Editing an antibody Fv against a YolD-like protein

The target is a YolD-like family protein from Flavobacteriales: MKTTTLAGTPTLIQKEDIPNLRFPKEPLQRSKDEQSILRKTLRDSMVLGNIHHRKIRIVFQDEEGIKEVRTTIWAADDRFIVLKKGVSIPVDRVVEITF

The starting Fv, with each chain numbered sequentially: VH: EVQLVQSGAEVKKPGSSVKVSCKASGYTFTDSVIHWVRQAPGQGLEWIGEIIVEDDEIKYNQKFKDRATLTVDKSTSTAYMELSSLRSEDTAVYYCAREPNFIEELAFDVWGQGTLVTVSS VL: DIQMTQSPSSVSASVGDRVTITCKASQSVRNLLAWYQQKPGKSPKLLIYKTGNLQSGVPSRFSDSGSGTDFTLTISSLQPEDFATYFCQQSYDYPYTFGGGTKVEIK

Co-folded model of the target and the binder:
């Protein structure tokens, strides 16, 4: 799936703006290896996030294109990442987590 | 451009308190974690604690938990460390240091110039 | 607390020499290890963070390696301005702790 942002650069947004976004139901296409890496990265970011409470960079794709948010992860499961203040992102729309 | 400027040297008597200031400039203060680290003469570095500026969330080294108080004033971009019940072994240079509030770094990329606190009778 | 053990405590070397400083953690700190340089009378300066990440403005003669418990800082060709004390620091778990330092002296 191609991004609509210039040169693939994610658009930085605030977590408070996420409830206004629309997410397609179709998951982003990933290989089994990519899915496994994402799950491991999410678990590792949760471990370090629970210790340090630092902001984590999450890149994701809504209906308009590639966006990023920099915030604390409160919880995550196979379906959703729950961010500070209870805002959530569908895991199947996540492009990248950097930590 | 990014700077942390600390208050001047202090001479204190045992049992008293000291409050060191650390004024930040050249960046968005609320995007950072401010750490406090001390160094006794001729010795290594000892971490006192941190404050996540945006949230006022504090972690202390347990060694200092009952005597140290970390605060911030967001309106002046200034962090403070207060150490009470001073003893002679608290004589040290006290540093503030910045960490960007991102898990990607977890390191102190800018340091203040240090504040010498001397505790003597 | 995670104890950080640095060796050697001091080293004397000539300009152009390769200098290696080691840092050992009492338990795994993954790759969350930083190196600082401190010159006499000055505050510490960040050289490398999160093992392998050279801070902007730091010369490329500085590098590090390691993971888990065993870490190494290398200065590939020692310069006169590298006379300083070097500290490692783990940021994996609280309290953050530093190594005892390695003083590098130029012959």
């Amino acid at each position: 799936m191609k991004t609509t942002t210039l040169a693939g650069t994610p658009t930085l947004i605030q977590k408070e703006d996420i409830p206004n976004l629309r997410f397609p139901k179709e998951p982003l296409q990933r290989s089994k290896d990519e899915q496994s890496i994402l799950r491991k990265t999410l678990r590792d970011s949760m471990v370090l996030g629970n210790i340090h409470h630092r902001k984590i960079r999450i890149v994701f794709q809504d209906e308009e294109g590639i966006k990023e948010v920099r915030t604390t992860i409160w919880a995550a499961d196979d379906r959703f990442i729950v961010l500070k203040k209870g805002v959530s992102i569908p895991v199947d729309r996540v492009v990248e987590i950097t930590f | 451009e990014v700077q942390l400027v600390q208050s001047g040297a202090e001479v204190k008597k045992p049992g008293s308190s000291v409050k060191v200031s650390c004024k930040a400039s050249g960046y968005t203060f609320t995007d950072s974690v401010i750490h406090w680290v001390r160094q006794a003469p001729g010795q290594g570095l000892e971490w006192i604690g941190e404050i996540i500026v945006e949230d006022d969330e504090i972690k202390y080294n347990q060694k200092f938990k009952d005597r140290a108080t970390l605060t911030v004033d967001k309106s002046t971009s200034t962090a403070y460390m207060e150490l009470s019940s001073l003893r002679s072994e608290d004589t040290a240079v006290y540093y503030c240091a910045r960490e960007p509030n991102f898990i990607e770094e977890l390191a102190f990329d800018v340091w203040g110039q240090g504040t010498l606190v001397t505790v003597s009778s | 607390d995670i104890q950080m053990t640095q060796s050697p405590s001091s080293v004397s070397a000539s300009v152009g020499d390769r200098v290696t400083i080691t840092c050992k953690a009492s338990q795994s700190v993954r790759n969350l290890l930083a190196w600082y340089q401190q010159k006499p009378g000055k505050s510490p300066k960040l050289l490398i963070y999160k093992t392998g990440n050279l801070q902007s403005g730091v010369p490329s003669r500085f590098s590090d390696s390691g993971s888990g418990t065993d870490f190494t800082l290398t200065i590939s060709s020692l310069q006169p301005e590298d006379f300083a004390t070097y500290f490692c620091q783990q940021s994996y778990d609280y309290p953050y702790t530093f190594g005892g330092g390695t003083k590098v002296e130029i012959k």

All structures and outcomes here are computed rather than measured, so every verdict on binding is a prediction drawn from a modelled interface.

1. Q: What happens when heavy-chain Phe102 goes to Tyr and heavy-chain Leu106 to Asn? A: The pair is predicted to be very harmful. In the baseline, which is the starting design, Phe102 rests against target Lys55 and Arg70, and Leu106 against target His52 and Arg54. The mutant cannot be placed reliably, so its contacts are unknown. Both edits add polarity where nonpolar packing may be needed, and either could be responsible.

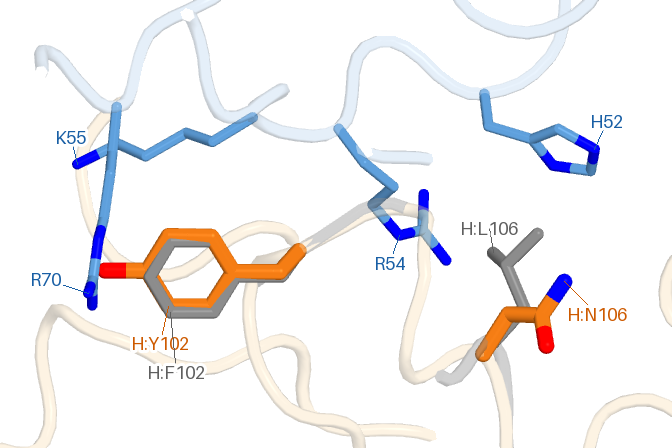
Heavy-chain Phe102 to Tyr and Leu106 to Asn on the baseline pose, with old side chains gray, new ones orange, and target His52, Arg54, Lys55 and Arg70 blue. Throughout, dashed lines are the polar contacts of just the one model drawn; some don't hold up in repeat predictions, and the text doesn't count them.

2. Q: How does heavy-chain Asn101 to Gln fare with light-chain Tyr94 to Leu? A: The result is a large predicted loss. Asn101 hydrogen-bonds to the backbone of target Lys55, while Tyr94 lies against target Ile51 and hydrogen-bonds to target Arg54. Gln lengthens the amide's reach and Leu has no hydroxyl, so both bonds could suffer, but no dependable model emerges to show this.

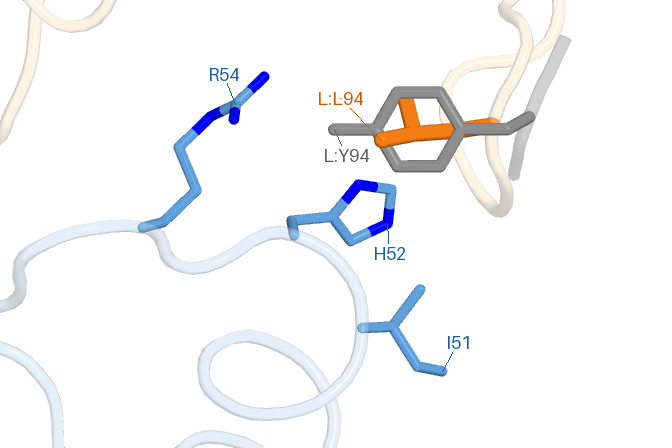
Light-chain Tyr94 to Leu near target Ile51, His52 and Arg54.

3. Q: What about heavy-chain Asn101 to Ser with heavy-chain Leu106 to Val? A: This mutant is predicted to be very harmful, and its placement is uncertain. Both side chains become shorter. Ser may fall short of the target Lys55 backbone, and Val, which branches close to its own backbone, may not cover target His52 and Arg54 as Leu does.

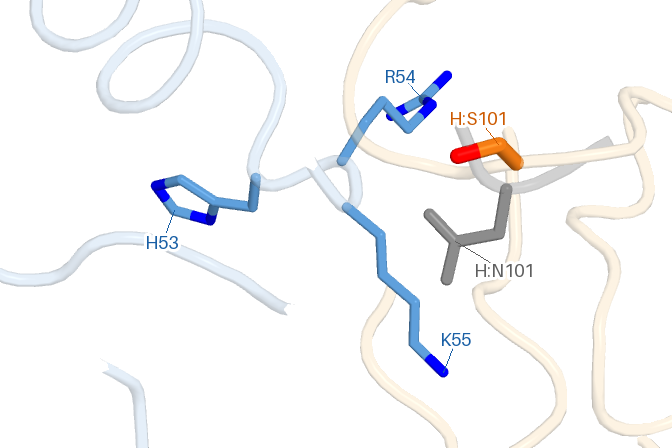
Heavy-chain Asn101 to Ser on the baseline pose, with target His53, Arg54 and Lys55.

4. Q: What does heavy-chain Ile52 to Trp do alone? A: It brings a large predicted loss. Ile52 sits against target His53, whereas the mutant finds no convincing position on the target. An indole can stack with histidine in principle, but this spot probably lacks room for so large a ring.

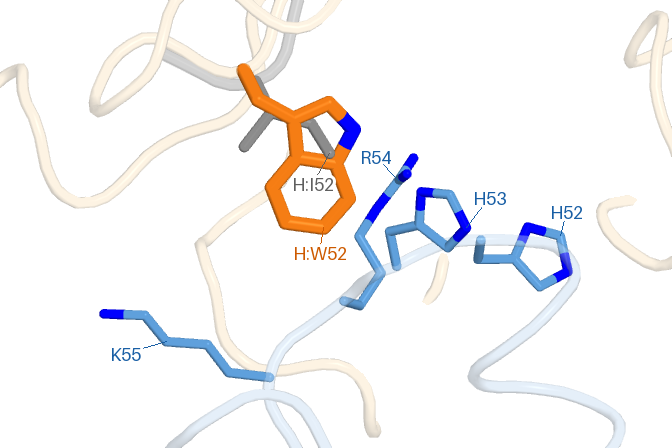
Heavy-chain Ile52 to Trp on the baseline pose, with target His52, His53, Arg54 and Lys55.

5. Q: What follows from heavy-chain Phe102 to Leu with light-chain Tyr94 to Leu? A: The pair is predicted to be helpful, and both edits enter the baseline. Leu102 keeps the contact with target Lys55 but gives up target Arg70. Leu94 only grazes target Ile51 and loses the hydrogen bond to target Arg54. Elsewhere, heavy-chain Lys59 gains a hydrogen bond to the target Ile51 backbone, and heavy-chain Glu104 gains a salt bridge with target Arg57. Smaller side chains may let the loops settle into these polar contacts, though neither edit can be credited alone. Since Leu94 is tolerated here, Gln101 becomes the likelier culprit in mutant 2.

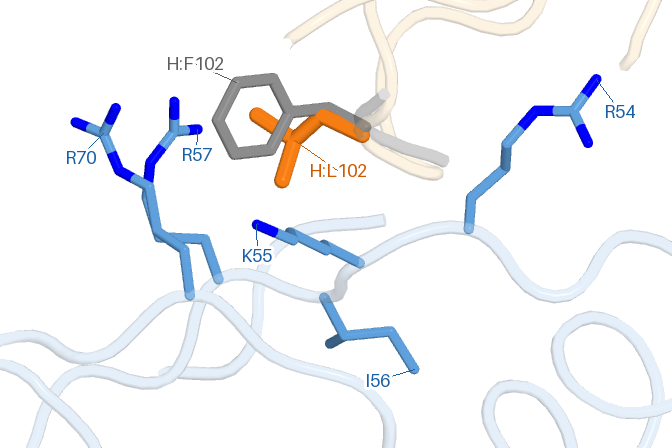
Heavy-chain Phe102 to Leu near target Lys55, Arg57 and Arg70.

6. Q: How do heavy-chain Ile103 to His and light-chain Ser91 to Gln compare with this baseline? A: They are predicted to be very harmful. Ile103 nestles among target Leu48, His52, Arg54, Ile56 and Phe99, and its backbone pairs with that of target Lys55. The Ser91 backbone hydrogen-bonds to target His52. The mutant has no trustworthy pose, but a polar imidazole may suit that largely hydrophobic patch poorly, and Gln may crowd target His52.

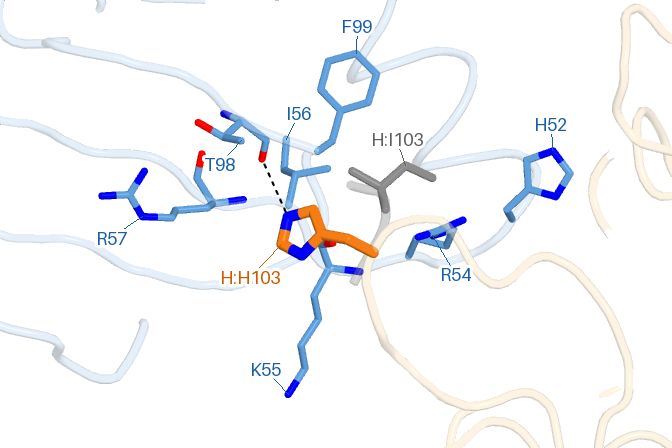
Heavy-chain Ile103 to His near target His52, Arg54, Lys55, Ile56 and Phe99.

7. Q: What is the effect of light-chain Leu32 to Glu? A: A large predicted loss follows. Leu32 makes a hydrophobic contact with target Leu48, and with Glu the complex is no longer modelled with confidence. A carboxylate there would probably shed water without gaining a charged partner.

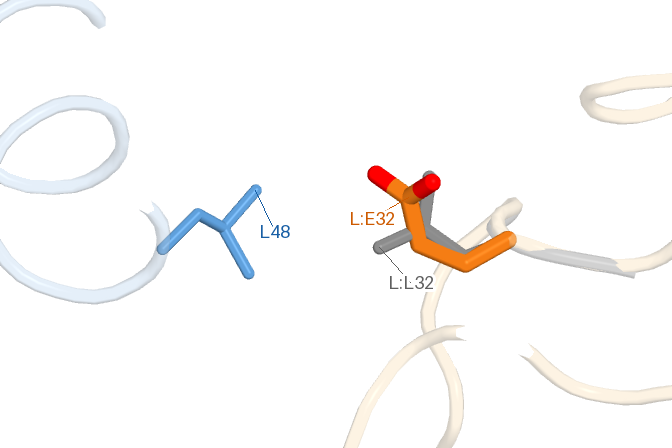
Light-chain Leu32 to Glu on the baseline pose, with target Leu48.

8. Q: What if heavy-chain Glu99 goes to Gly and heavy-chain Asn101 to Leu? A: The combination is predicted to be very harmful. Glu99 lies along target Arg54 and forms a salt bridge with it, while Gly makes no lasting contact. Leu101 touches target Lys55 and bonds to it backbone to backbone, but lacks Asn's side-chain amide. In the heavy chain, Lys59 trades its bond to target Ile51 for contact with target His53, and the Pro100 backbone gains a bond to target Arg54. Heavy-chain Ile103 and Glu104 lose target Ile56 and Arg57, respectively. The lost charge pairs plausibly outweigh the new contacts.

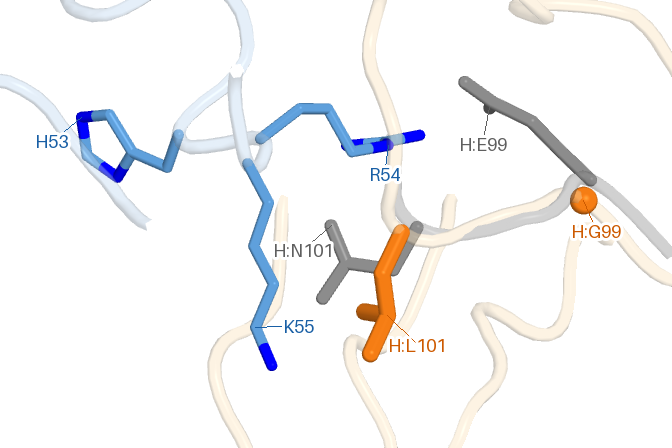
Heavy-chain Glu99 to Gly and Asn101 to Leu near target His53, Arg54 and Lys55.

9. Q: How does heavy-chain Ile103 to Phe turn out? A: It gives a large predicted loss and no reliable pose. Phe is hydrophobic too, so the problem is probably shape: a broad, rigid ring may not fit where Ile meets target Leu48, Ile56 and Phe99, and could disturb the backbone bond to target Lys55.

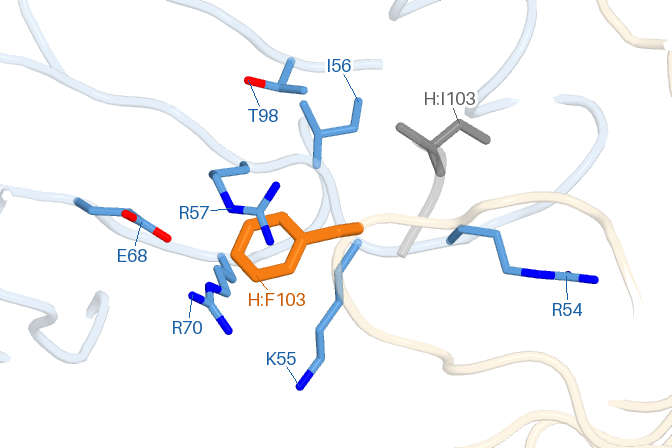
Heavy-chain Ile103 to Phe on the baseline pose, with target Arg54, Lys55, Ile56 and Arg57.

10. Q: What comes of light-chain Leu32 to Val? A: This is a predicted gain, and Val32 joins the baseline. Like Leu, it rests against target Leu48, keeping the nonpolar character that Glu lacks. Meanwhile, heavy-chain Lys59 loses its bond to the target Ile51 backbone, and both heavy-chain Ile103 and light-chain Lys50 lose their contacts with target Phe99. A compact side chain may fit more comfortably, but the contacts do not explain the gain.

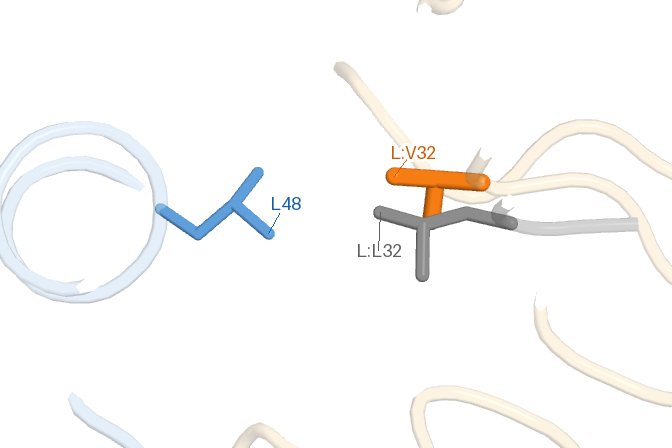
Light-chain Leu32 to Val beside target Leu48.

11. Q: What about light-chain Ser91 to Asp with light-chain Leu94 to Tyr? A: The pair is predicted to be very harmful. In the baseline, the Ser91 backbone bonds to target His52, and Leu94 brushes target Ile51 and His52. The mutant's contacts are uncertain. Because the starting design accommodates Tyr94, suspicion falls on burying a charge at position 91, although that edit is not isolated.

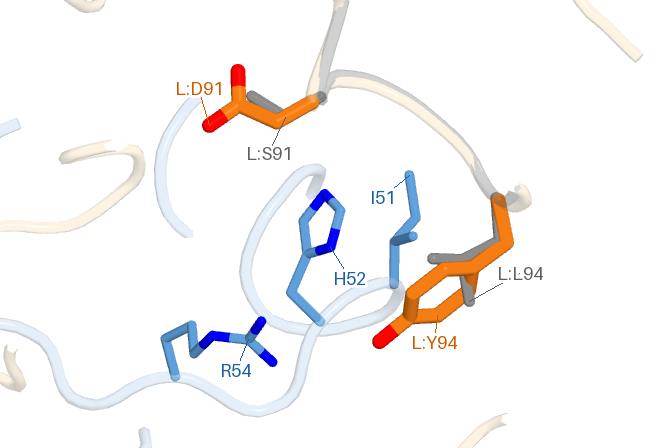
Light-chain Ser91 to Asp and Leu94 to Tyr on the baseline pose, with target Ile51, His52 and Arg54.

12. Q: What do heavy-chain Phe108 to Leu and light-chain Val29 to Ile do? A: They are predicted to be harmless, with no clear gain, so the baseline stays. Neither position holds a steady contact with the target before or after, and both remain hydrophobic. The salt bridge from heavy-chain Glu104 to target Arg57 disappears, suggesting that it is dispensable here.

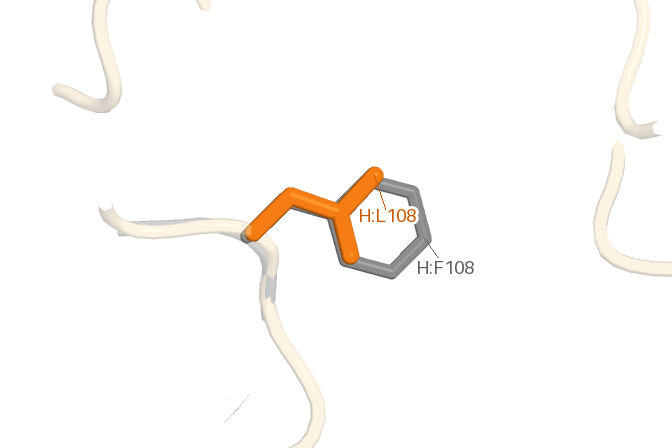
Heavy-chain Phe108 to Leu, with no target residue near enough to draw.

13. Q: How does heavy-chain Glu57 to Phe fare with heavy-chain Asn101 to Gln? A: The predicted loss is large. Phe57 still touches target His53 but cannot make Glu's hydrogen bond to it. Gln101 touches target Lys55 and bonds to it backbone to backbone, yet loses the contact Asn now has with target Arg54. Heavy-chain Lys59 regains its bond to target Ile51 and heavy-chain Ile103 reaches target Gly49, apparently without compensating. Every mutant edited at position 101 fares badly, which suggests a preference for Asn, but each carries a second edit.

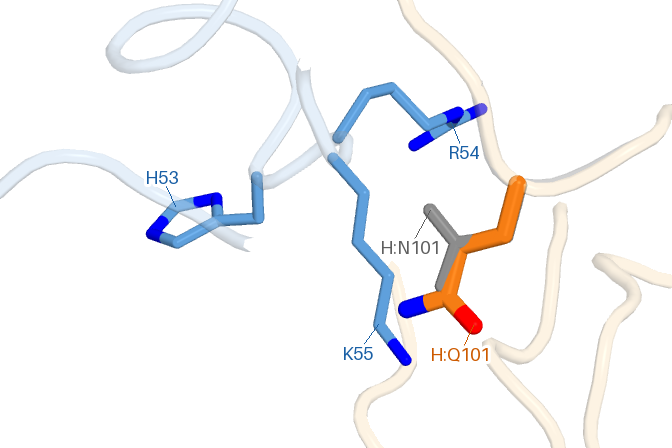
Heavy-chain Asn101 to Gln near target His53, Arg54 and Lys55.

14. Q: What happens with heavy-chain Val33 to Tyr and light-chain Asp93 to Trp? A: Together they are predicted to be very harmful. Val33 sits against target Arg54, and Asp93 only skims target Ile51. Either new ring could crowd the interface, but without a credible pose the cause stays open.

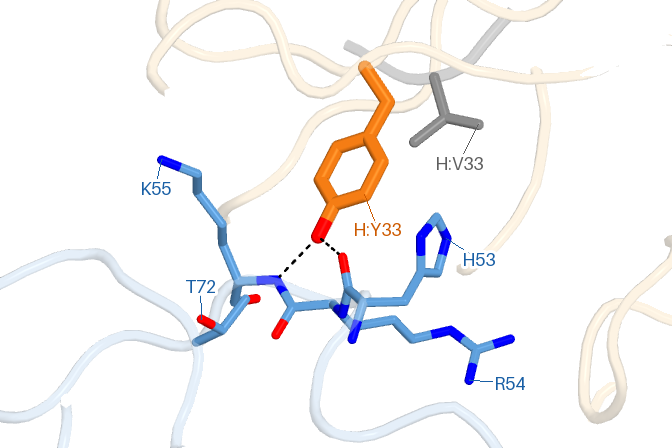
Heavy-chain Val33 to Tyr near target His53, Arg54, Lys55 and Thr72.

15. Q: What results from heavy-chain Glu54 to Lys with light-chain Arg30 to Pro? A: There is a large predicted loss, with no settled placement. In the baseline, Glu54 forms a salt bridge with target Lys55, and Arg30 with target Asp44. Lys would face a like charge, while Pro removes a charge and constrains the loop. Either could account for the result.

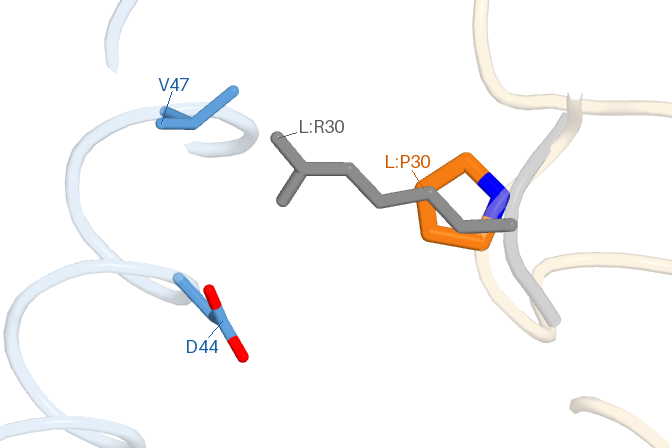
Light-chain Arg30 to Pro on the baseline pose, with target Asp44 and Val47.

16. Q: What if heavy-chain Glu99 goes to His and heavy-chain Leu102 to Tyr? A: This mutant is predicted to be very harmful, and its pose is unresolved. Mostly neutral His is unlikely to replace the salt bridge from Glu99 to target Arg54. Leu102, which touches target Lys55 and Arg70 in this baseline, gives way to a larger, more polar ring. Tyr102 also appears in mutant 1, but is never tested alone.

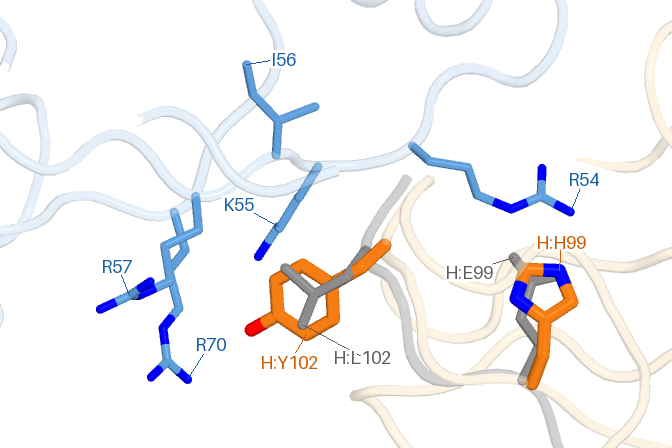
Heavy-chain Glu99 to His and Leu102 to Tyr near target Arg54, Lys55 and Arg70.

17. Q: How do heavy-chain Val33 to Ile and light-chain Tyr96 to Glu turn out? A: They are predicted to be harmful, though less so than the other losses. Ile33 keeps Val's contact with target Arg54. Tyr96 hydrogen-bonds to target His52 and Arg54 and leans on the former, whereas Glu96 scarcely reaches either. Light-chain Leu94 packs more closely against target Ile51 and His52, but heavy-chain Ile103 and Glu104 lose target His52 and Arg57, respectively. Tyr's reach seems to matter more than a complementary charge, although Ile33 may contribute.

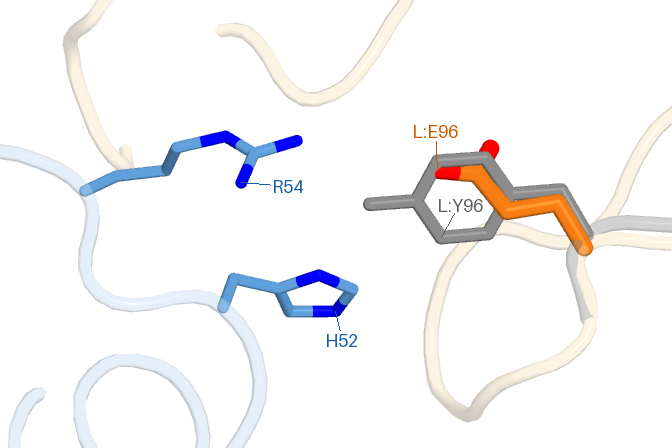
Light-chain Tyr96 to Glu near target His52 and Arg54.

18. Q: What does light-chain Val29 to Ile do by itself? A: It is predicted to be harmless, leaving the outcome about level, and is not carried forward. Neither side chain engages the target steadily, so one extra carbon probably matters little.

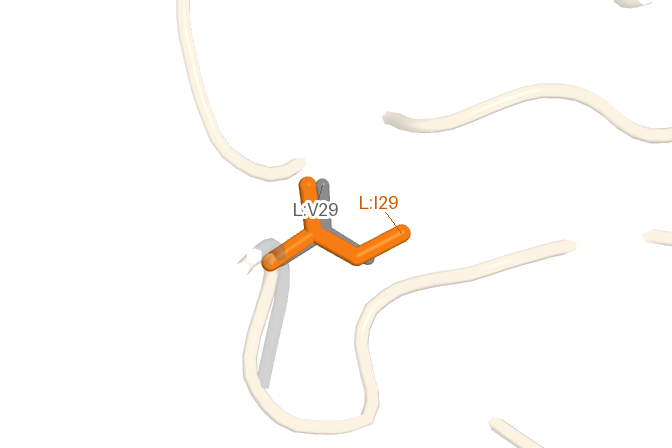
Light-chain Val29 to Ile, with no target residue near enough to draw.

The best design is mutant 10, carrying heavy-chain Phe102 to Leu, light-chain Tyr94 to Leu and light-chain Leu32 to Val. It shows a large predicted gain over the start, and its interface is modelled with moderate confidence.

Its sequence is: VH: EVQLVQSGAEVKKPGSSVKVSCKASGYTFTDSVIHWVRQAPGQGLEWIGEIIVEDDEIKYNQKFKDRATLTVDKSTSTAYMELSSLRSEDTAVYYCAREPNLIEELAFDVWGQGTLVTVSS VL: DIQMTQSPSSVSASVGDRVTITCKASQSVRNVLAWYQQKPGKSPKLLIYKTGNLQSGVPSRFSDSGSGTDFTLTISSLQPEDFATYFCQQSYDLPYTFGGGTKVEIK

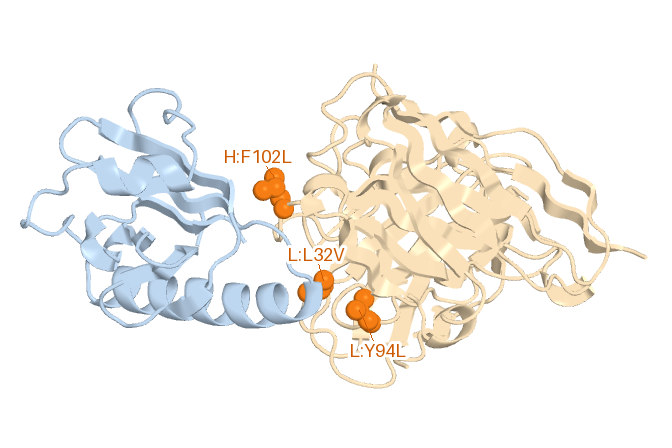
The whole final complex, with the target pale blue, the binder pale orange and side chains that differ from the start as orange spheres.

The predictions favor a binder that surrounds the target stretch from His52 to Lys55 with acidic and hydrogen-bonding groups. Heavy-chain Glu50 and Glu99 pair with target Arg54, heavy-chain Glu54 with target Lys55, and heavy-chain Glu57 with target His53. The short amide of heavy-chain Asn101 meets the target Lys55 backbone, light-chain Tyr96 reaches target His52 and Arg54, and the backbones of light-chain Ser91 and Tyr92 bond to target His52. Farther out, light-chain Arg30 complements target Asp44. Support for these positions comes from modelled contacts and paired edits, so their individual weight is uncertain.

For packing, the predictions favor compact aliphatic side chains: Ile at heavy-chain 52 and 103, Val at light-chain 32, and, as a pair, Leu at heavy-chain 102 and light-chain 94, with heavy-chain Val33 and Leu106 retained. They disfavor bulky rings in place of those isoleucines and a negative charge facing target Leu48. With less certainty, they also argue against removing the acidic partners of target Arg54 and Lys55 or shortening the side chains that reach target His52.